# Reading an antibody interface on TabA

TabA is a bacterial toxin-antitoxin biofilm protein. The site considered here is largely helical, with adjoining loops and a short stretch of strand.

Target sequence: MNITSLKTKFPKVYKLIAETDVKALLNGRHDLHDGAYVNVETYITQKRTERRFEAHKKFVDVQMILSGTEIIIVRPVEELKNTVSTPYCADKDIEFYTAPNGGKEHLLKENDALVLFPNEAHMPCVAVEAPQQVHKAVFKLPIEFFA

Starting antibody Fv: VH: QVQLQQSGADLVRPGASVKLSCTASGFNFKFILRHWVKQRPEQGLEWIGRIRPGSGDTKYAPKFQDKATLTADTSSNTAYLQLSSLTSEDTAVYYCGRMFDGGSWGQGTTLTVSS VL: DIVMTQSQKLMSTSVGDRVSITCKASQIVGIDVAWYQQKPGQSPKPLIYLAKNRDTGVPDRFTGSGSGTDFTLTINNVQSDDLADYFCLQDHSSSYTFGAGTKLELK

Computed backbone of the complex, before any changes:
């Protein structure tokens, strides 16, 4: 779902994001209140064949493109249960899956955002046509924010 | 938790300028927007504007576009409201705060403009 | 600018009553309305954000409602501590505006 949809479904999450000076954040981790944090990254997008699906269990992702363009591919974790390539790591809150096909493609450009729940595996950083630089903020929000 | 300490009361002459301060503690100042609000005696609240402290991006209400200048110093976690060409209409209490998650407004600064 | 009209400047009430304070926007603002409480000599205190959501620590006797242009703050079982000024605010546009306020006092 996009950021505007958060206003009605998860109003506290929307306000937290709207009142954060995201564009001023340097690359790296920035802690917020109540166990939430934001990771800011700069990277070069890659071919789909070079990417894996990942999923989280403790946090919901809100991935915001600050500059550049990428595709994020999303599919239900339950469809990937027999494709686990790296088992869940609790310290990093991540599990990886290898699946060459499938999923819904989301094209994101500057100021676009995508909300990704634990049951939604995602393949981020996918190049649209050619590798390009992307600057992205990923809010990591405890699941409790969405109850 | 978030605490905002505003500068003390000030008495200034018409035509002067003044710079009010708002210092944050208990959170990363440069990630949280700062809003400024004016309240004249017997009147309601007026939004002056807000600043994105890290980037320096500002927005102002049209009434204050030529009256107010918002700045921030990330090293001291302090936001500033500068008011220029002061008149008696600028006599008010000035609050700074954030528009999210209650209890995040400073105690207010009383400004008196008198000849 | 979007004008926020609170048609009642003063409302008299008794402890235990139910009070409804209204606010009307001059154009559609969706749910982008907040409510603030202010007691004499104090800073504004946020009560409601995004039309109906209580801020942290706000008692459940405070209820916000509305969307579009018409908004209401309802105080159930008014307490003496609730006697204050109440302001609506729109944050829909890039220039935020407050209503003129409604003062709640005892009969």
């Amino acid at each position: 779902m996009n950021i505007t949809s958060l206003k009605t479904k998860f109003p506290k999450v929307y306000k937290l994001i709207a009142e954060t000076d995201v564009k001023a954040l340097l690359n790296g981790r920035h802690d917020l209140h109540d166990g939430a944090y934001v990771n800011v990254e700069t990277y070069i997008t890659q071919k789909r064949t070079e990417r894996r699906f990942e999923a989280h269990k403790k946090f919901v992702d809100v991935q915001m493109i600050l500059s550049g363009t990428e595709i994020i591919i999303v599919r239900p974790v339950e469809e990937l249960k027999n494709t686990v390539s790296t088992p869940y790591c609790a310290d990093k809150d991540i599990e990886f899956y290898t699946a060459p096909n499938g999923g819904k493609e989301h094209l994101l450009k500057e100021n676009d955002a995508l909300v990704l729940f634990p049951n939604e595996a995602h393949m981020p950083c996918v190049a649209v046509e050619a590798p390009q630089q992307v600057h992205k903020a990923v809010f990591k929000l405890p699941i409790e924010f969405f109850a | 938790q978030v605490q905002l300490q505003q500068s003390g009361a000030d008495l200034v002459r018409p035509g002067a300028s003044v710079k009010l301060s708002c210092t944050a503690s208990g959170f990363n100042f440069k990630f949280i927007l700062r809003h400024w609000v004016k309240q004249r005696p017997e009147q309601g609240l007026e939004w002056i504007g807000r600043i994105r402290p890290g980037s320096g991006d500002t927005k102002y209400a049209p009434k204050f576009q030529d009256k107010a200048t918002l700045t921030a110093d990330t090293s001291s976690n302090t936001a500033y409201l500068q008011l220029s060409s002061l008149t008696s209409e600028d006599t008010a209490v000035y609050y700074c705060g954030r528009m999210f998650d209650g209890g995040s407004w400073g105690q207010g600064t009383t400004l008196t403009v008198s000849s | 600018d979007i004008v926020m009209t609170q048609s009642q400047k003063l409302m008299s009430t008794s402890v235990g009553d139910r009070v409804s304070i209204t606010c009307k926007a001059s154009q559609i603002v969706g749910i982008d309305v907040a409510w603030y409480q202010q007691k004499p000599g104090q800073s504004p205190k946020p009560l409601i954000y995004l039309a109906k959501n209580r801020d942290t620590g706000v008692p459940d006797r405070f209820t916000g409602s509305g969307s579009g242009t018409d908004f209401t703050l309802t105080i159930n079982n008014v307490q003496s501590d609730d006697l204050a000024d109440y302001f609506c605010l729109q944050d829909h546009s890039s220039s935020y505006t407050f209503g003129a306020g409604t003062k709640l006092e005892l009969k």

All structures and shifts in binding described here come from computation, and none has been checked by experiment. Binder residues carry H: or L: for the heavy or light chain, and target residues have no prefix. Numbering is sequential along each chain. Each candidate is built on and compared with the current lead, initially the starting Fv.

## The heavy-chain loops and the surface around Asp21

Is H:F31P/H:G54L/H:D101V harmful or helpful?

Prediction: Very helpful, apparently, and this candidate becomes the current lead. In CDR-H1, H:Pro31 keeps the phenylalanine's backbone hydrogen bond with Asp21 and its contact with Leu25, and also reaches Thr20. In CDR-H2, H:Leu54 keeps the glycine's backbone bond to Asp21 while laying a side chain against Asp21, Ala24 and Leu25. In CDR-H3, H:Asp101 sits near the similarly charged Asp34, whereas valine rests against Lys12 and Lys15. Added nonpolar contact and relief of repulsion are both plausible contributors, but their shares cannot be separated.

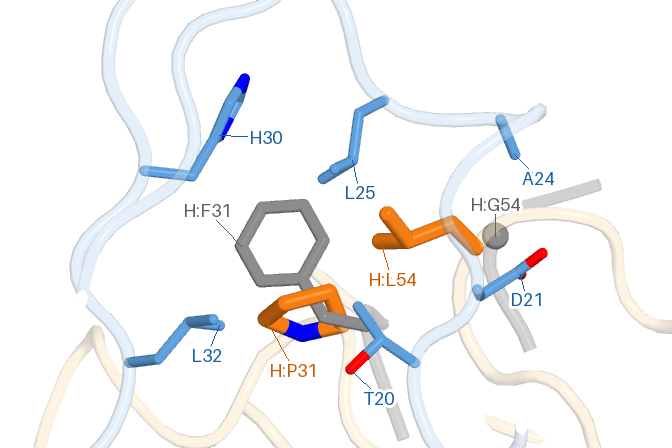
H:F31P and H:G54L are shown near Thr20, Asp21, Ala24 and Leu25, with old side chains in gray, new ones in orange and target residues in blue. Dashes in these pictures mark polar contacts in a single prediction; only those that persist from model to model count as bonds in the text.

Will H:P31T/L:N53D let the binder engage the target more strongly?

Prediction: No, binding is expected to be much weaker, so the current lead stays. H:Thr31 retains the Asp21 backbone bond and the Leu25 contact but lets go of Thr20. In CDR-L2, aspartate gives up the contact that L:Asn53 makes with Pro11. L:Ile31 and L:Leu50 also part from Lys7. New hydrogen bonds, from H:Arg52 to the Thr20 backbone and from L:Thr56 to Asp34, seem insufficient to repay the lost packing.

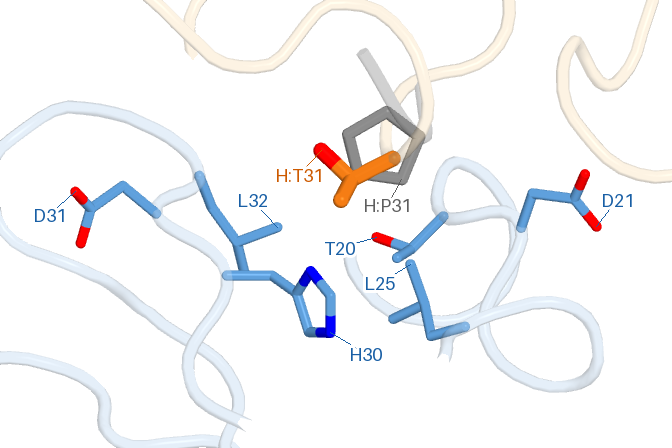
H:P31T is shown with Thr20, Asp21, Leu25 and Leu32.

Does H:P31L/H:L33A/H:F100Y lose or gain affinity relative to the current lead?

Prediction: It loses affinity in the model and is set aside. H:Leu31 trades Thr20 for Leu32. H:Ala33 preserves a backbone bond with Glu19 but lacks the leucine's packing against Glu19, Thr20 and Asp21. In CDR-H3, H:Tyr100 stays on Glu19 and exchanges Lys15 for Leu16 and His33. Elsewhere, H:Arg52 gains a bond to the Ala18 backbone and H:Leu54 loses its bond to Asp21. No single change can be blamed.

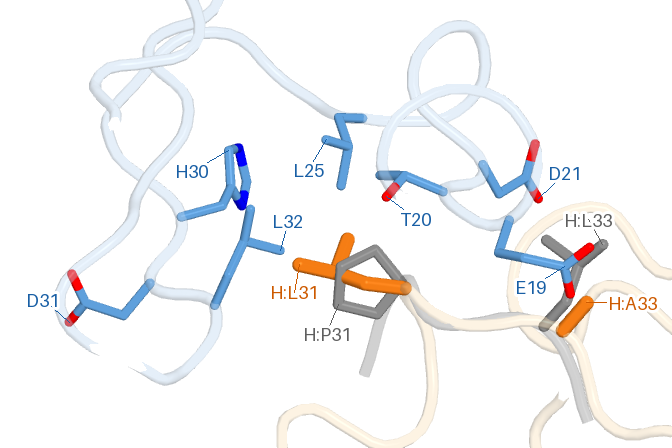
H:P31L and H:L33A are shown with Glu19, Thr20, Asp21, Leu25 and Leu32.

## CDR-H2 and the light-chain contacts with Lys7

Good or bad for binding: H:R52V/L:I31A?

Prediction: Very bad, as computed, and neither change is kept. In the current lead, H:Arg52 lies against Asp21 and L:Ile31 of CDR-L1 against Lys7. Shorter side chains might fail to reach these partners, but the candidate cannot be placed reliably on the target, so its contacts are unknown.

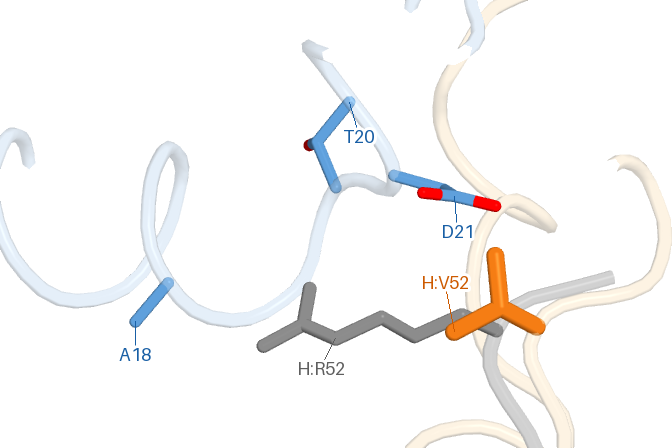
H:R52V is laid onto the earlier design's pose, beside Ala18, Thr20 and Asp21.

Is H:N28I/H:L54V/L:D32G neutral as far as binding goes?

Prediction: No, it is modelled as highly detrimental and is dropped. In the current lead, H:Asn28 touches Asp31 and Leu32 and bonds to the Leu32 backbone, H:Leu54 covers Asp21, Ala24 and Leu25, and L:Asp32 forms a salt bridge with Lys7. None of the replacements holds a stable contact, and H:Val101 also leaves Lys15. Losing attachments across so much of the site probably explains the decline.

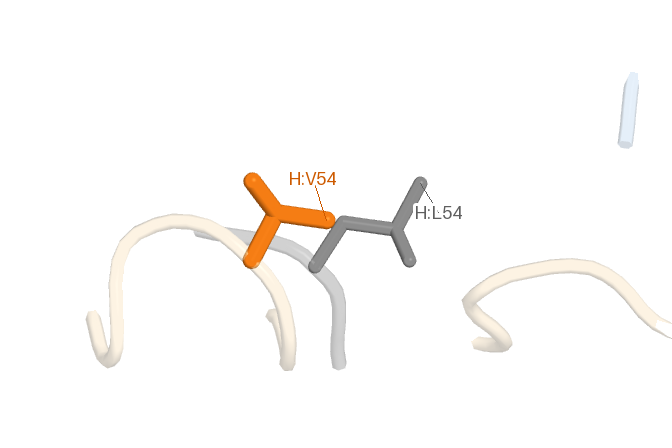
H:L54V is shown with the old binder laid onto the new pose and no target residue near enough to draw.

## CDR-H3 and the surface around Lys15

What impact does H:L54G/H:M99E/H:V101E have on binding strength?

Prediction: Computed binding strength falls sharply, and the current lead stands. The changes remove the leucine that covers Ala24 and Leu25 and the valine that lies on Lys12 and Lys15. H:Met99 has no persistent contact to lose. An acid at H:101 might revive the repulsion with Asp34, though no dependable model of this complex is available to check that idea.

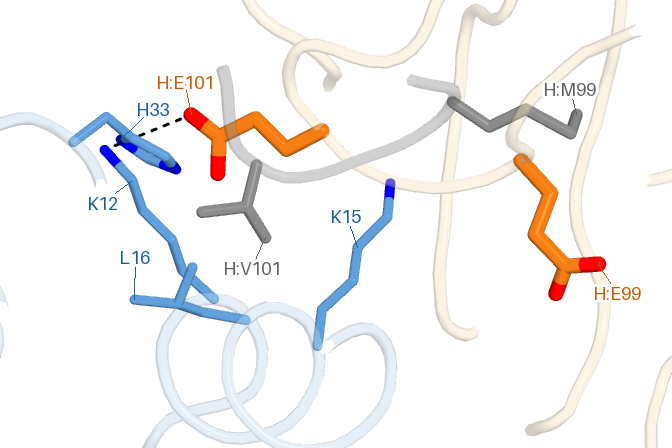
H:V101E and H:M99E are shown with Lys12, Lys15, Leu16 and His33.

Is H:F100E/L:G30D/L:D91E harmful or helpful?

Prediction: Helpful, apparently, and all three changes enter the current lead. H:Phe100 lies against Lys15 and Glu19, while its replacement contacts Glu19 and His33 and hydrogen-bonds to the histidine. A carboxylate can accept such a bond, which may suit this polar spot better than a phenyl ring does. In CDR-L3, L:Glu91 preserves the salt bridge with Lys15, and L:30 has no lasting contact before or after. H:Met99 now touches Glu19 and bonds to Lys15 through its backbone. The credit belongs to the combination.

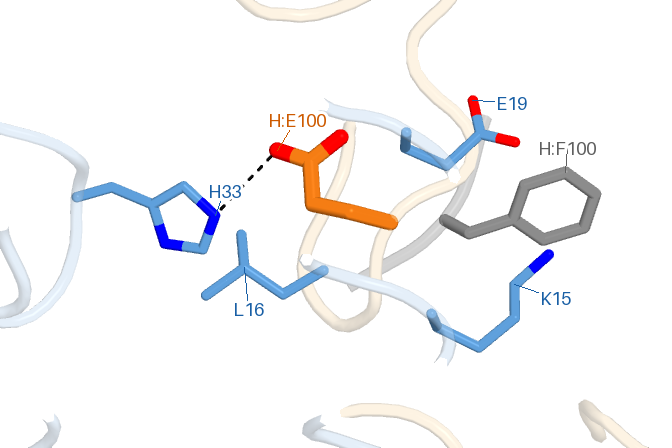
H:F100E is shown with Lys15, Leu16, Glu19 and His33.

## The light-chain framework beside Pro11

Will H:N28P/H:P53A/L:Y49E give a stronger hold on the target?

Prediction: No, the expected hold is far weaker, and the changes are discarded. H:Asn28 and H:Pro53 only graze Asp31 and Asp21, respectively, but the framework residue L:Tyr49 spreads across Pro11, Lys12 and Lys15. Losing that ring is a reasonable suspect, although adding and removing prolines could also reshape the loops. The candidate's placement is too uncertain to decide.

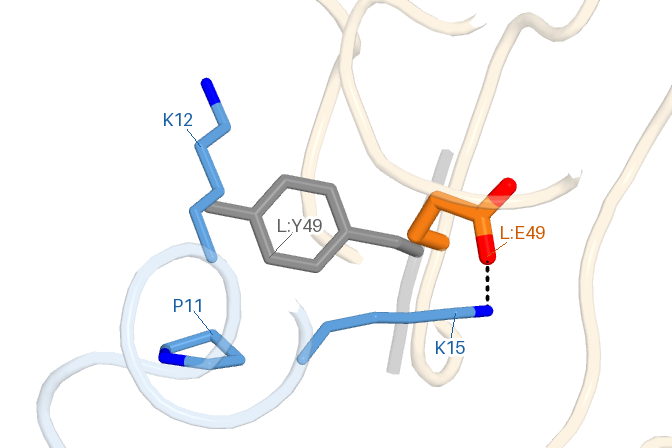
L:Y49E is shown with Pro11, Lys12 and Lys15.

Compared with the current lead, does H:P53Y/L:Y49Q lose or gain affinity?

Prediction: It loses predicted affinity and is not carried forward. H:Tyr53, like the proline, merely brushes Asp21. L:Gln49 reduces the tyrosine's broad contact to a light touch on Lys15, suggesting that a flexible polar side chain substitutes poorly for a flat ring here. H:His35 gains packing against Glu19, but H:Pro31 no longer rests on Thr20, nor H:Leu54 on Asp21.

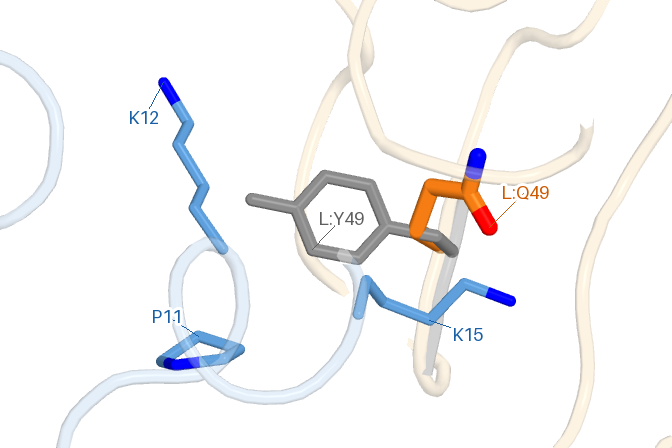
L:Y49Q is shown beside Pro11, Lys12 and Lys15.

## CDR-H1 and the edges of the site

Is H:K30T/H:L33A good or bad for binding?

Prediction: Good, according to the model, and this becomes the current lead. H:Thr30 skims Leu32, where lysine has no settled contact. H:Ala33 again keeps the Glu19 backbone bond while shedding the leucine's packing. H:Pro31 shifts from Thr20 to Leu32, H:Ile32 shifts from Thr20 to Glu19, H:Met99 leaves Glu19, and the H:Gly102 backbone bonds to His33. The benefit may come from this resettling. H:L33A also appears in an earlier, weaker candidate, so its own effect remains unresolved.

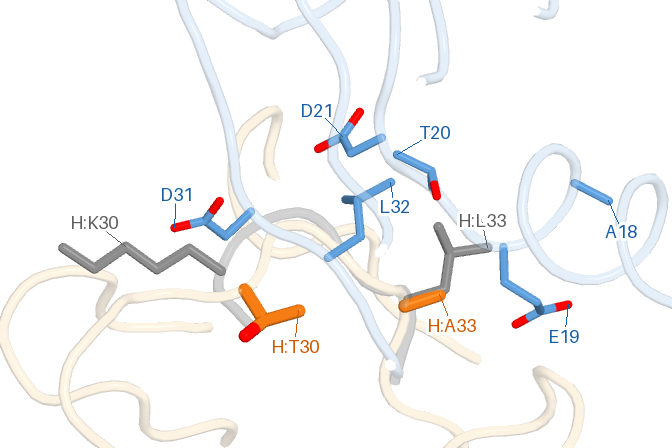
H:L33A and H:K30T are shown with Glu19, Thr20, Asp21 and Leu32.

Does H:I32N/H:R52H/H:L54R count as neutral for binding?

Prediction: No, it is computed to be detrimental, so the current lead remains. H:Asn32 swaps contact with Glu19 for a hydrogen bond to Thr20. H:His52 touches Glu19 and Asp21 but lacks the arginine's bond to the Ala18 backbone. H:Arg54 still covers Ala24 and Leu25, yet the backbone bonds to Asp21 from H:31, H:54 and H:55 disappear, as does the bond from H:Gly102 to His33. H:Glu100 also comes close to the like charge of Glu19. Damage to this polar network is a likely cause.

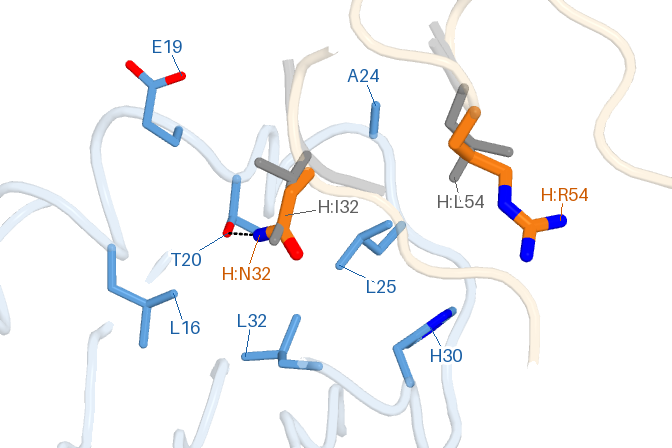
H:L54R and H:I32N are shown with Glu19, Thr20, Ala24 and Leu25.

How does H:P31N/H:M99G affect binding strength?

Prediction: Modelled binding strength drops steeply, and neither change is retained. H:Asn31 keeps the Asp21 backbone bond but loses the proline's contacts with Leu25 and Leu32, a nonpolar patch that an amide probably suits poorly. H:Gly99 lacks the methionine's backbone bond to Lys15 and only just reaches Glu19. The bonds from H:Leu54 to Asp21 and H:Gly102 to His33 also go, perhaps because both changes loosen the loops.

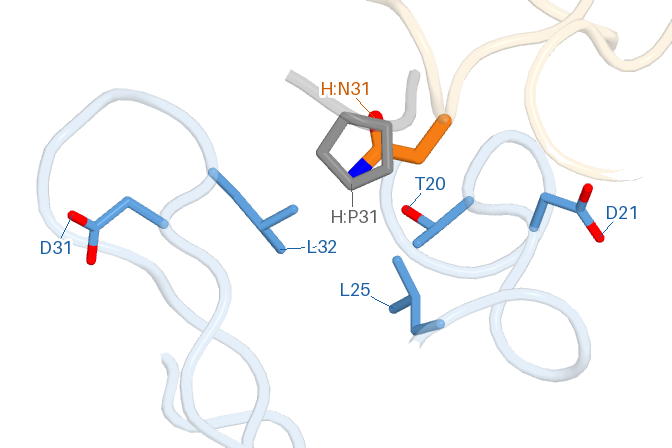
H:P31N is shown with Asp21, Leu25 and Leu32.

Does H:P53Y/L:I31W/L:D32E harm or help?

Prediction: It appears to do great harm, leaving the current lead in place. H:Tyr53 makes the same marginal contact with Asp21 as proline, and L:Glu32 maintains the aspartate's packing and salt bridge with Lys7. L:Trp31 loses the isoleucine's contact with Lys7, while H:Ile32 picks up Thr20. These modest differences do not readily explain so large a decline.

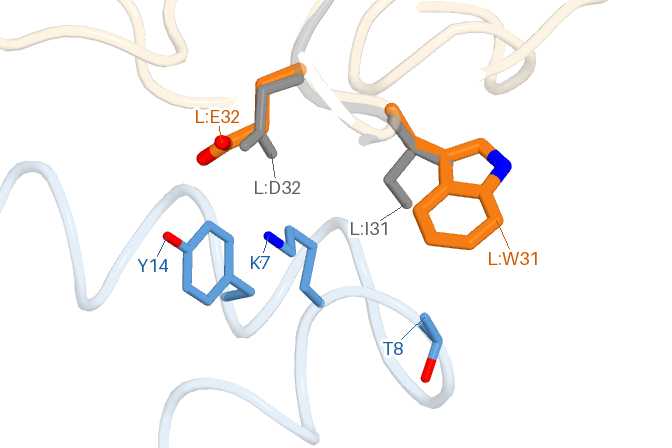
L:D32E and L:I31W are shown with Lys7, Thr8 and Tyr14.

Will H:T30Y/H:P31L/L:Y49N make the binder engage TabA more strongly?

Prediction: No, far less strongly in the model, and the candidate is set aside. H:Tyr30 replaces a faint touch on Leu32 with a hydrogen bond to His30, and H:Leu31 adds His30 to the proline's partners. However, L:Asn49 leaves Pro11 and Lys12 and scarcely reaches Lys15. The backbone bonds from H:Leu54 to Asp21 and H:Gly102 to His33 are also absent. These losses seem to outweigh the new contacts.

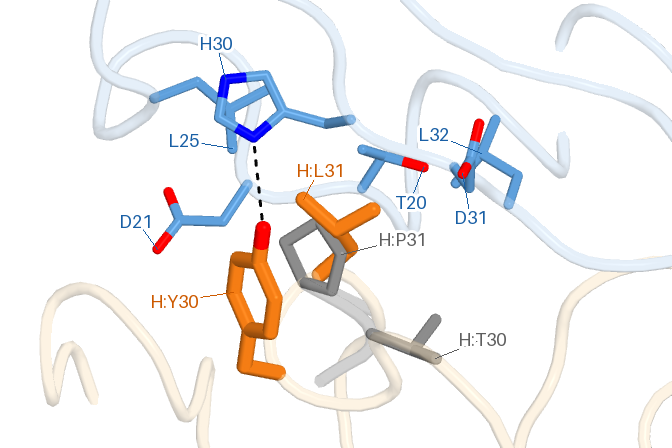
H:P31L and H:T30Y are shown with Asp21, Leu25, His30 and Leu32.

## What TabA wants from a binder

The best design overall carries H:K30T/H:F31P/H:L33A/H:G54L/H:F100E/H:D101V/L:G30D/L:D91E. It is predicted to bind far better than the starting Fv, and its interface is modelled with confidence.

Final sequence: VH: QVQLQQSGADLVRPGASVKLSCTASGFNFTPIARHWVKQRPEQGLEWIGRIRPLSGDTKYAPKFQDKATLTADTSSNTAYLQLSSLTSEDTAVYYCGRMEVGGSWGQGTTLTVSS VL: DIVMTQSQKLMSTSVGDRVSITCKASQIVDIDVAWYQQKPGQSPKPLIYLAKNRDTGVPDRFTGSGSGTDFTLTINNVQSDDLADYFCLQEHSSSYTFGAGTKLELK

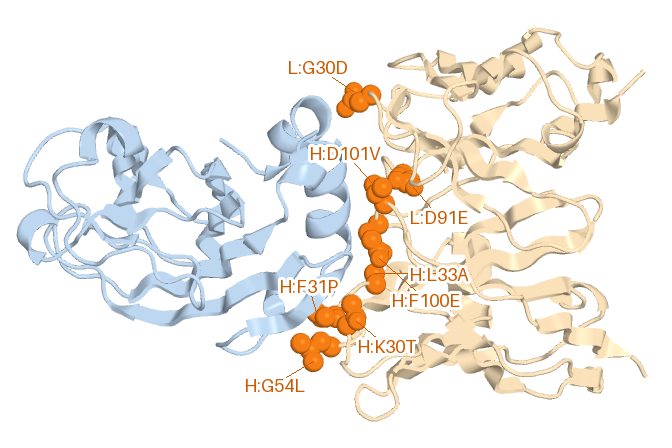
The whole final complex shows the target in pale blue, the binder in pale orange and side chains that differ from the start as orange spheres.

Because every candidate combines changes, preferences at single positions are inferences. Along Ala18 to Asp21, the predictions favor a hydrogen-bond network built from the backbones of H:31, H:33, H:54 and H:55 and the polar side chains of H:His35, H:Arg52 and H:Ser55. Alanine is enough at H:33 when paired with H:Thr30. For the nonpolar patch of Ala24, Leu25 and Leu32, they favor proline at H:31 and leucine at H:54.

In CDR-H3, they favor a hydrogen-bonding glutamate at H:100 facing His33, an uncharged valine at H:101, and intact backbone bonds from H:Met99 and H:Gly102. On the light chain, they favor acids at L:32 and L:91 to pair with Lys7 and Lys15, aliphatic side chains at L:31 and L:50, and the ring of L:Tyr49 across Pro11, Lys12 and Lys15.

The predictions argue against an acid at H:101, smaller polar substitutes for L:Tyr49, and replacing H:Pro31, H:Arg52, H:Leu54, H:Met99 or L:Ile31. They also disfavor gaining contacts at the rim at the expense of established packing and the backbone bonds to Asp21 and His33.